The starting design was a 70-residue helical minibinder, modelled with its first two helices against the BRCT domain of DNA ligase from Geotalea daltonii. Every structure and binding outcome here came from computation, not experiment.

Target sequence: RLGGRFTGKTFVFTGALTRFTRDDAKNMVENEGGHAAGSVSKKTDYVVAGAEAGSKLDKARQLGVNVLTEDEFLKMLEG

Starting binder sequence: MAEALERRLRHLEERARVAETLRQAQITMILLRSVQKRAKEQGGSERLRRRAAELHEEVERLIREFKAAQ

Backbone model:
């Protein structure tokens, strides 16, 4: 496991991802010390929204969770 | 399907072309290996697999160059 860029951070991926798969996303988050969760909660730090994001995106907005595109996620991963 | 892999490969070719840091090249390699694995599993076309292998060599070269510049 490299670095800790995402240490203590929880991500949720939603919608149809076009830059990478959900398995890729989970591995990238976990390699940086983060956690990829299946549902949005108050503890979620970021929602990464692909195409046709649905109720998880609505939940993120309701809870005030930061929303990222796939490209914004990759930029964050790059540092 | 094959069209999705081709779109992902095209994106990775662009990332390699504009890469400015070792980290950007390393992330590109991670994503590229995923495309290559899926192309092998799904029987991606010979042309697609050849393009991916060519990009793999290019990204390896970029990584070596960025490391040498550190």
């Amino acid at each position: 496991r490299l670095g800790g860029r995402f240490t203590g951070k929880t991500f949720v991926f939603t919608g149809a991802l076009t830059r990478f798969t959900r398995d890729d996303a989970k591995n990238m988050v976990e390699n940086e010390g983060g956690h990829a969760a299946g549902s949005v909660s108050k503890k979620t730090d970021y929602v990464v929204a692909g195409a046709e994001a649905g109720s998880k995106l609505d939940k993120a907005r309701q809870l005030g969770v930061n929303v990222l595109t796939e490209d914004e996620f990759l930029k964050m991963l790059e540092g | 399907m094959a069209e999705a892999l081709e779109r992902r490969l095209r994106h990775l070719e662009e990332r390699a072309r504009v890469a400015e840091t070792l980290r950007q090249a390393q992330i590109t390699m991670i994503l590229l290996r995923s495309v290559q694995k899926r192309a092998k599993e799904q029987g991606g076309s010979e042309r697609l697999r050849r393009r991916a292998a060519e990009l793999h060599e290019e990204v390896e070269r970029l990584i070596r160059e960025f490391k040498a510049a550190q």

On the binder's first helix, Arg8 and Arg15 formed salt bridges with target Asp24 and Glu78 respectively, while His11 rested against target Arg19. On the second helix, Arg23 paired with target Glu32, hydrogen-bonded to the backbone of target Leu77, and lay against target Glu78 and the like-charged Arg5. Further along that helix, Gln24 touched target Glu78, Ile27 met target Leu77 and Glu78, Leu31 covered target Met28 and Leu74, and Ser34 hydrogen-bonded to target Asp24.

Each round made replacements in the current lead, the best binder up to that point, beginning with this design.

## Round 1: R15K and R23M

Introducing R15K and R23M gave a steep decline in predicted binding. Binder Arg15 and Arg23 had each paired with a target glutamate, and the variant could not be placed reliably on the target. Lysine keeps the charge with less reach, while methionine has no charge, so either replacement could have been responsible.

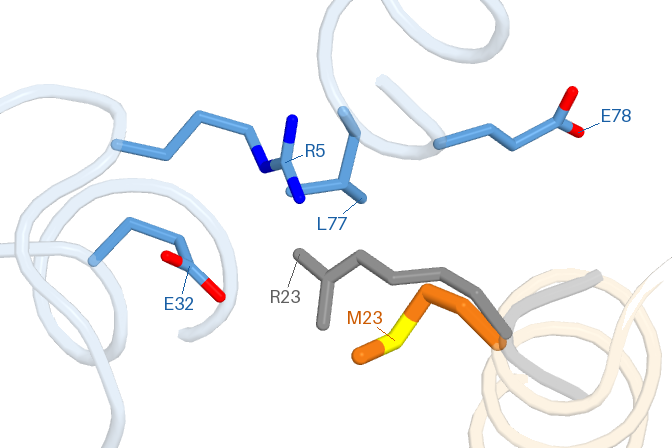
R23M overlaid on the earlier pose, with the old side chain gray, the new one orange, and target Arg5, Glu32, Leu77 and Glu78 blue. Throughout, dashed lines are the polar contacts of just the one model drawn; the discussion ignores those that don't recur across predictions.

## Round 2: R8A and R23F

When R8A and R23F went into the binder, modelled binding weakened sharply, leaving no dependable pose. Alanine cannot reproduce the salt bridge to target Asp24, and a phenylalanine ring offers neither a charge for target Glu32 nor a hydrogen-bond donor for the Leu77 backbone. Their effects could not be separated.

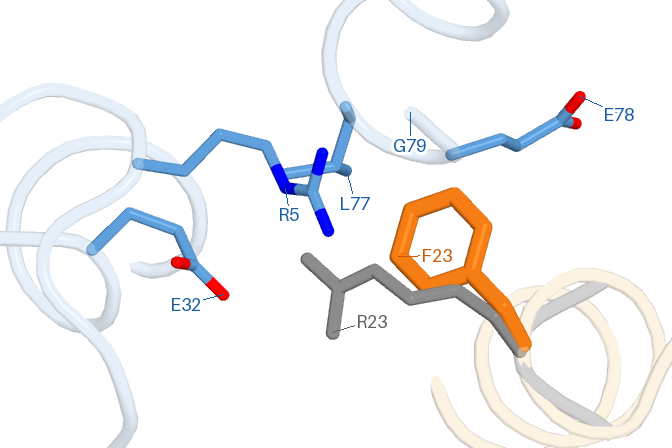
R23F overlaid on the earlier pose, beside target Arg5, Glu32, Leu77 and Glu78.

## Round 3: R15L

I'd call R15L a heavy loser for predicted binding. This single replacement on the first helix was enough to leave the binder's placement uncertain. Leucine is hydrophobic and cannot pair with target Glu78, which suggested that the salt bridge was an important anchor.

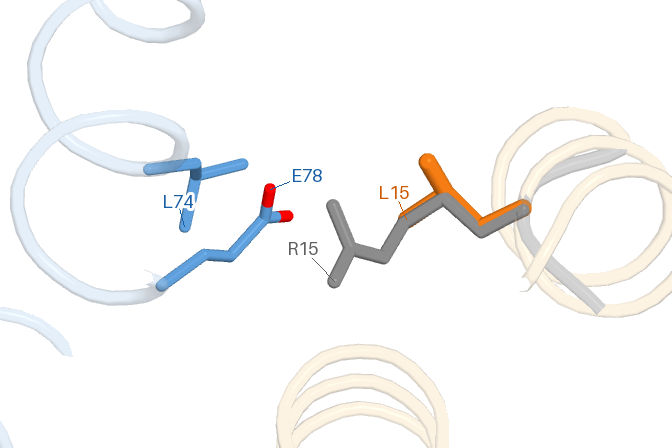
R15L overlaid on the earlier pose, beside target Leu74 and Glu78.

## Round 4: R15N

Introducing R15N brought a large drop in computed binding, and no trustworthy complex emerged. Asparagine can hydrogen-bond, but it is short and neutral. Polarity alone apparently could not stand in for arginine's long, charged reach toward target Glu78.

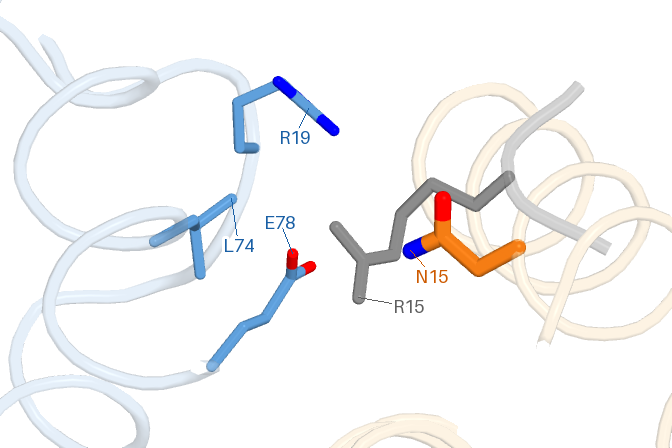
R15N with target Arg19, Leu74 and Glu78.

## Round 5: H11R and R23A

With H11R and R23A in the binder, binding was predicted to be far weaker, and the pose was unresolved. Alanine stripped away the side chain that had joined target Glu32 and Leu77, while the new binder Arg11 may have been repelled by target Arg19. Either could have contributed.

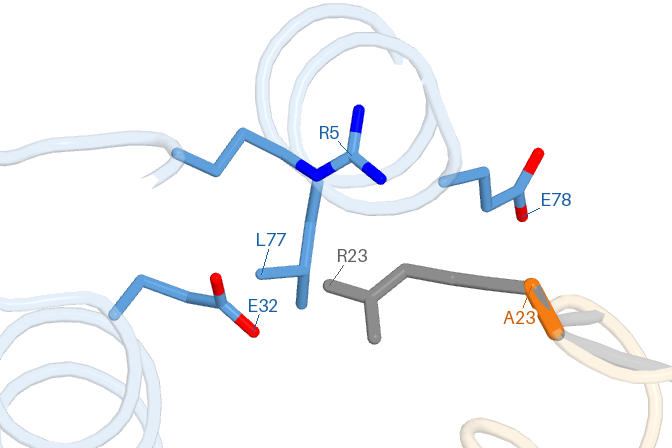
R23A overlaid on the earlier pose, beside target Arg5, Glu32, Leu77 and Glu78.

## Round 6: R15E and R38D

I'd count R15E with R38D as a major loss for modelled binding. Both reversed a charge, and no reliable arrangement remained. Binder Arg38, on the second helix, had only grazed target Thr21, whereas Arg15 had paired with target Glu78. Setting glutamate opposite glutamate seemed the likelier problem, though it was not tested alone.

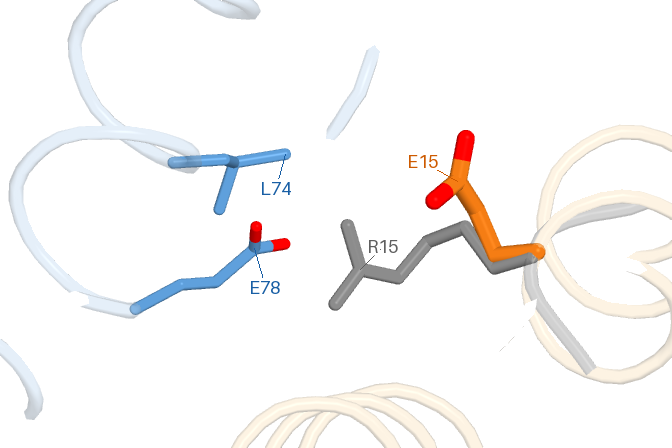
R15E overlaid on the earlier pose, beside target Leu74 and Glu78.

## Round 7: R23Q and R38P

Introducing R23Q and R38P produced a severe decline in expected binding, without a settled pose. Glutamine can donate hydrogen bonds but cannot form a salt bridge with target Glu32. Proline may also have distorted the binder's second helix near target Thr21. The starting design remained the current lead.

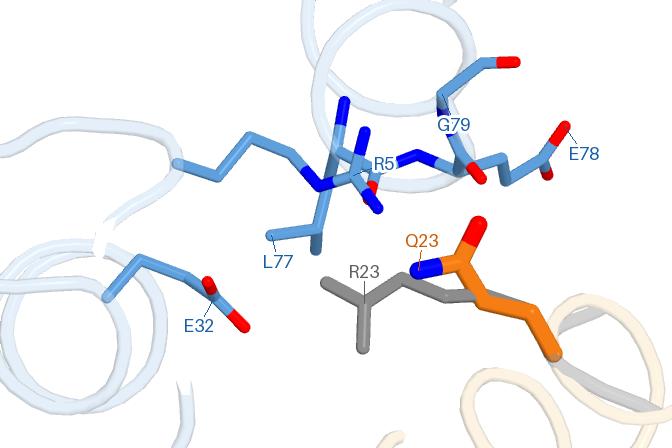
R23Q overlaid on the earlier pose, beside target Arg5, Glu32, Leu77 and Glu78.

## Round 8: I30Y

When I30Y was introduced, predicted binding improved greatly. Binder Ile30, on the second helix, had made no consistent contact with the target. Tyr30 lay against target Asp24 and Met28 and hydrogen-bonded to target Asn27.

Residues three or four apart share a face of a helix, so these three formed one patch, partly polar and partly hydrophobic. Tyrosine probably suited it by reaching further than isoleucine and offering both a broad ring and a hydroxyl. This variant became the current lead.

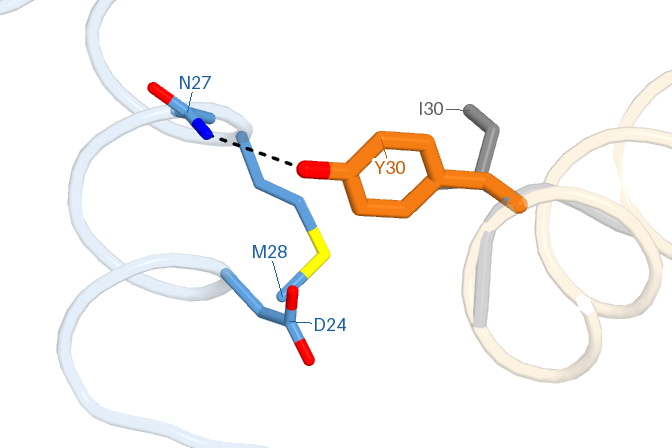
I30Y with target Asp24, Asn27 and Met28.

## Round 9: Q24N and L48Y

I'd call Q24N with L48Y a loser by a wide margin for computed binding. Asparagine is one carbon shorter than glutamine and might have fallen short of target Glu78. Binder Leu48, on the third helix, had no regular target contact, but a tyrosine there could have disturbed the fold. With no credible pose, the cause stayed open.

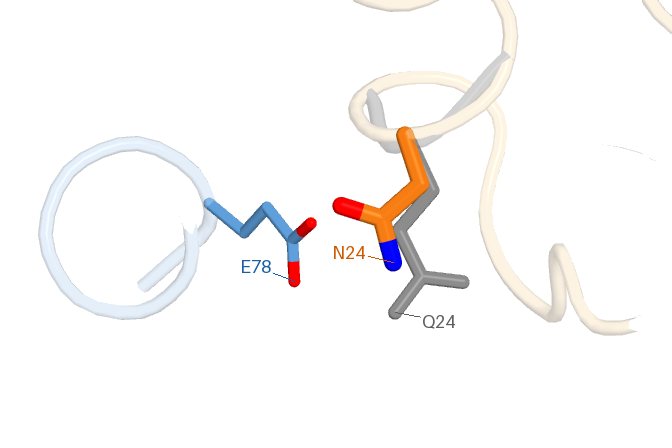
Q24N overlaid on the earlier pose, beside target Glu78.

## Round 10: R15M and Q24E

Introducing R15M and Q24E made predicted binding much poorer and the binder's position doubtful. Both original side chains had met target Glu78. One replacement removed that residue's positive partner and the other added a negative neighbor, plausibly turning attraction into repulsion.

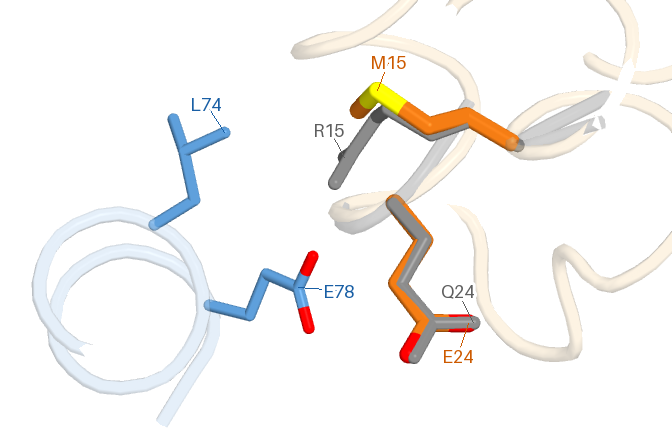
Q24E and R15M overlaid on the earlier pose, beside target Leu74 and Glu78.

## Round 11: R23L and S34K

Once R23L and S34K were in place, modelled binding weakened drastically, with no convincing complex. In the current lead, Arg23 had paired with target Glu32, touched target Leu2 and hydrogen-bonded to the backbones of target Leu77 and Glu78. Leucine could supply none of those polar links. Lysine might in principle have paired with target Asp24, the partner of binder Ser34, but its own effect was unknown.

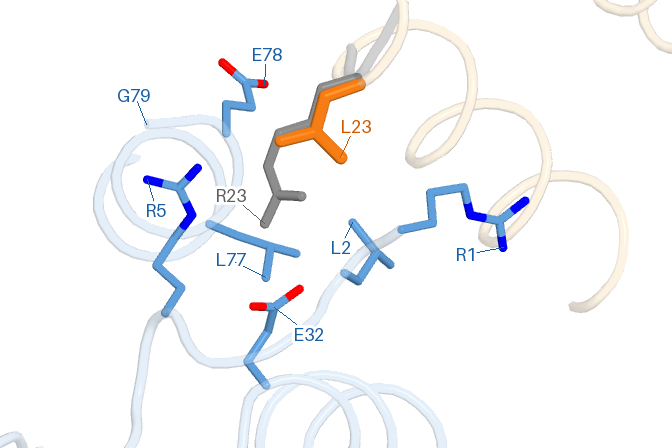
R23L overlaid on the earlier pose, beside target Leu2, Arg5, Glu32, Leu77 and Glu78.

## Round 12: H11F and R47E

I'd call H11F with R47E a winner for predicted binding. Binder His11 had rested on target Arg19, and Phe11 kept that contact while adding target Leu74. A nonpolar ring is well suited to lying against a leucine and the hydrocarbon stem of an arginine.

Position 47, on the binder's third helix, made no lasting target contact before or after. Phe11 was thus the more visible explanation, but the charge reversal could have helped indirectly, so the gain belonged to the pair. Both joined Tyr30 in the current lead.

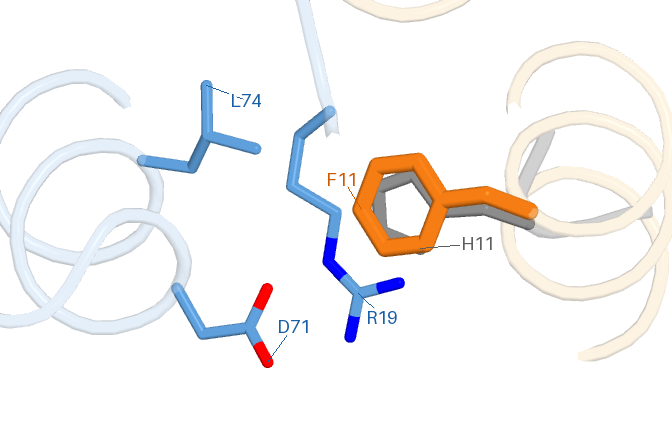
H11F with target Arg19, Asp71 and Leu74.

## Round 13: F11R and R15K

Introducing F11R and R15K led to a deep fall in computed binding and an undetermined pose. Arginine replaced the ring that had met target Arg19 and Leu74 with a potentially repulsive charge. Lysine may have held target Glu78 less well than arginine's forked tip, although R15K was never tried by itself.

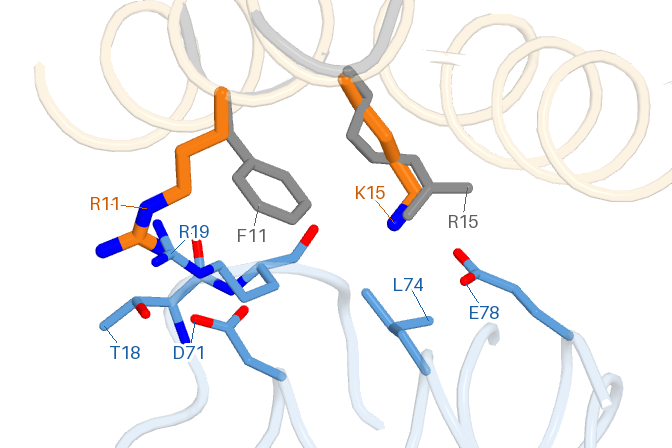
R15K and F11R overlaid on the earlier pose, beside target Arg19, Asp71, Leu74 and Glu78.

## Round 14: R15P

When R15P entered the binder, binding was expected to be far weaker, and no clear placement survived. Proline cannot make the salt bridge to target Glu78. Lacking a backbone amide hydrogen, it may also have kinked the first helix, though the similar result with helix-friendly leucine suggested that losing arginine was enough.

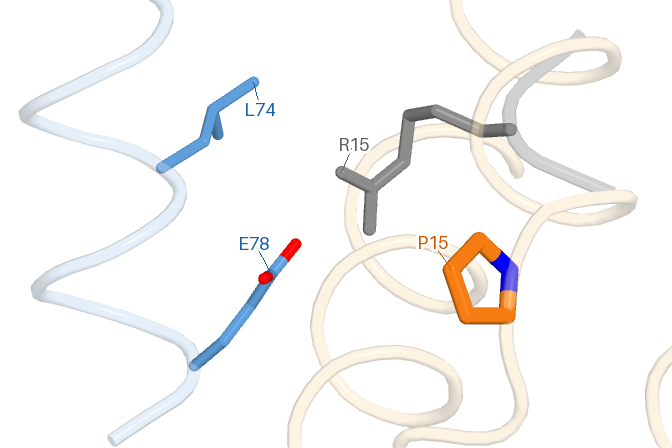
R15P overlaid on the earlier pose, beside target Leu74 and Glu78.

## Round 15: Y30R and S34H

I'd rate Y30R with S34H a large loss for modelled binding. Binder Arg30 only brushed target Met28 and Asn31, giving up tyrosine's packing and its hydrogen bond to target Asn27. Binder His34 kept a hydrogen bond to target Asp24 and also leaned against it. The contacts therefore pointed toward the missing tyrosine, without excluding a cost from histidine.

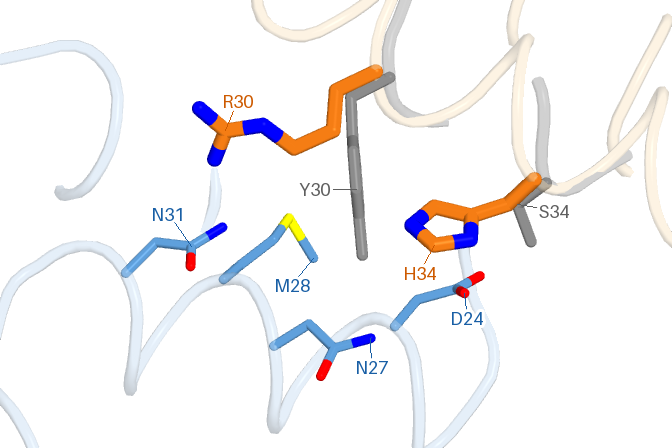
Y30R and S34H with target Asp24, Asn27, Met28 and Asn31.

## Round 16: G44A

Introducing G44A gave no appreciable shift in predicted binding. Neither glycine nor alanine in this binder loop made steady contact with the target, so the extra methyl group presumably had little to influence. The current lead was kept, with Gly44.

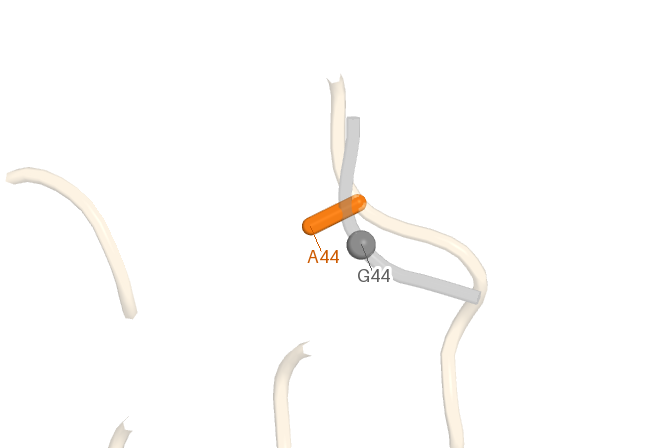
G44A, with no target residue near enough to be drawn.

## The resulting design and the target's preferences

The best design overall came from round 12. It carried H11F, I30Y and R47E, had a confidently modelled interface, and was predicted to bind far better than the start.

Final binder sequence: MAEALERRLRFLEERARVAETLRQAQITMYLLRSVQKRAKEQGGSEELRRRAAELHEEVERLIREFKAAQ

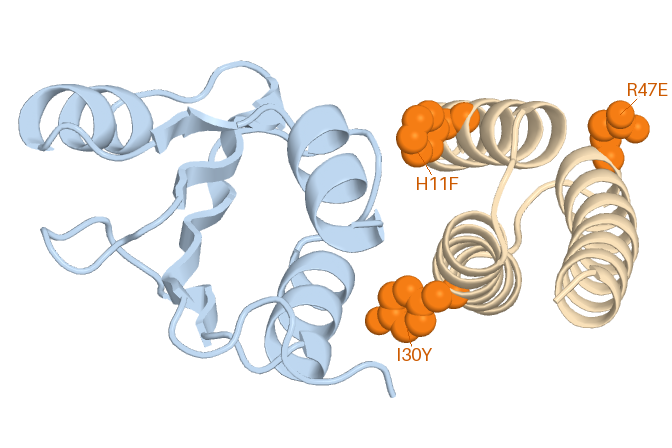
The whole final complex, with the target pale blue, the binder pale orange, and side chains that differ from the start as orange spheres.

The predictions favored arginines facing the target's acidic residues: binder Arg15 for target Glu78, Arg23 for target Glu32 and the Leu77 backbone, and Arg8 for target Asp24. The evidence was firmest for Arg15, since the other two were replaced only alongside further changes.

They also favored aromatic rings where polar and hydrophobic surfaces met. Binder Tyr30, against target Asp24, Asn27 and Met28, gave a large computed gain by itself, while Phe11, against target Arg19 and Leu74, was favored together with binder Glu47. Around these, binder Gln24, Ile27, Leu31 and Arg38 supplied packing and Ser34 a hydrogen bond, though their individual importance was not established.

The variants that the predictions disfavored had given up an anchoring arginine, shortened or acidified binder Gln24, put arginine at binder position 11 or 30, or placed proline in an interface helix. Most of those changes came in pairs, so they stood as cautions more than rules.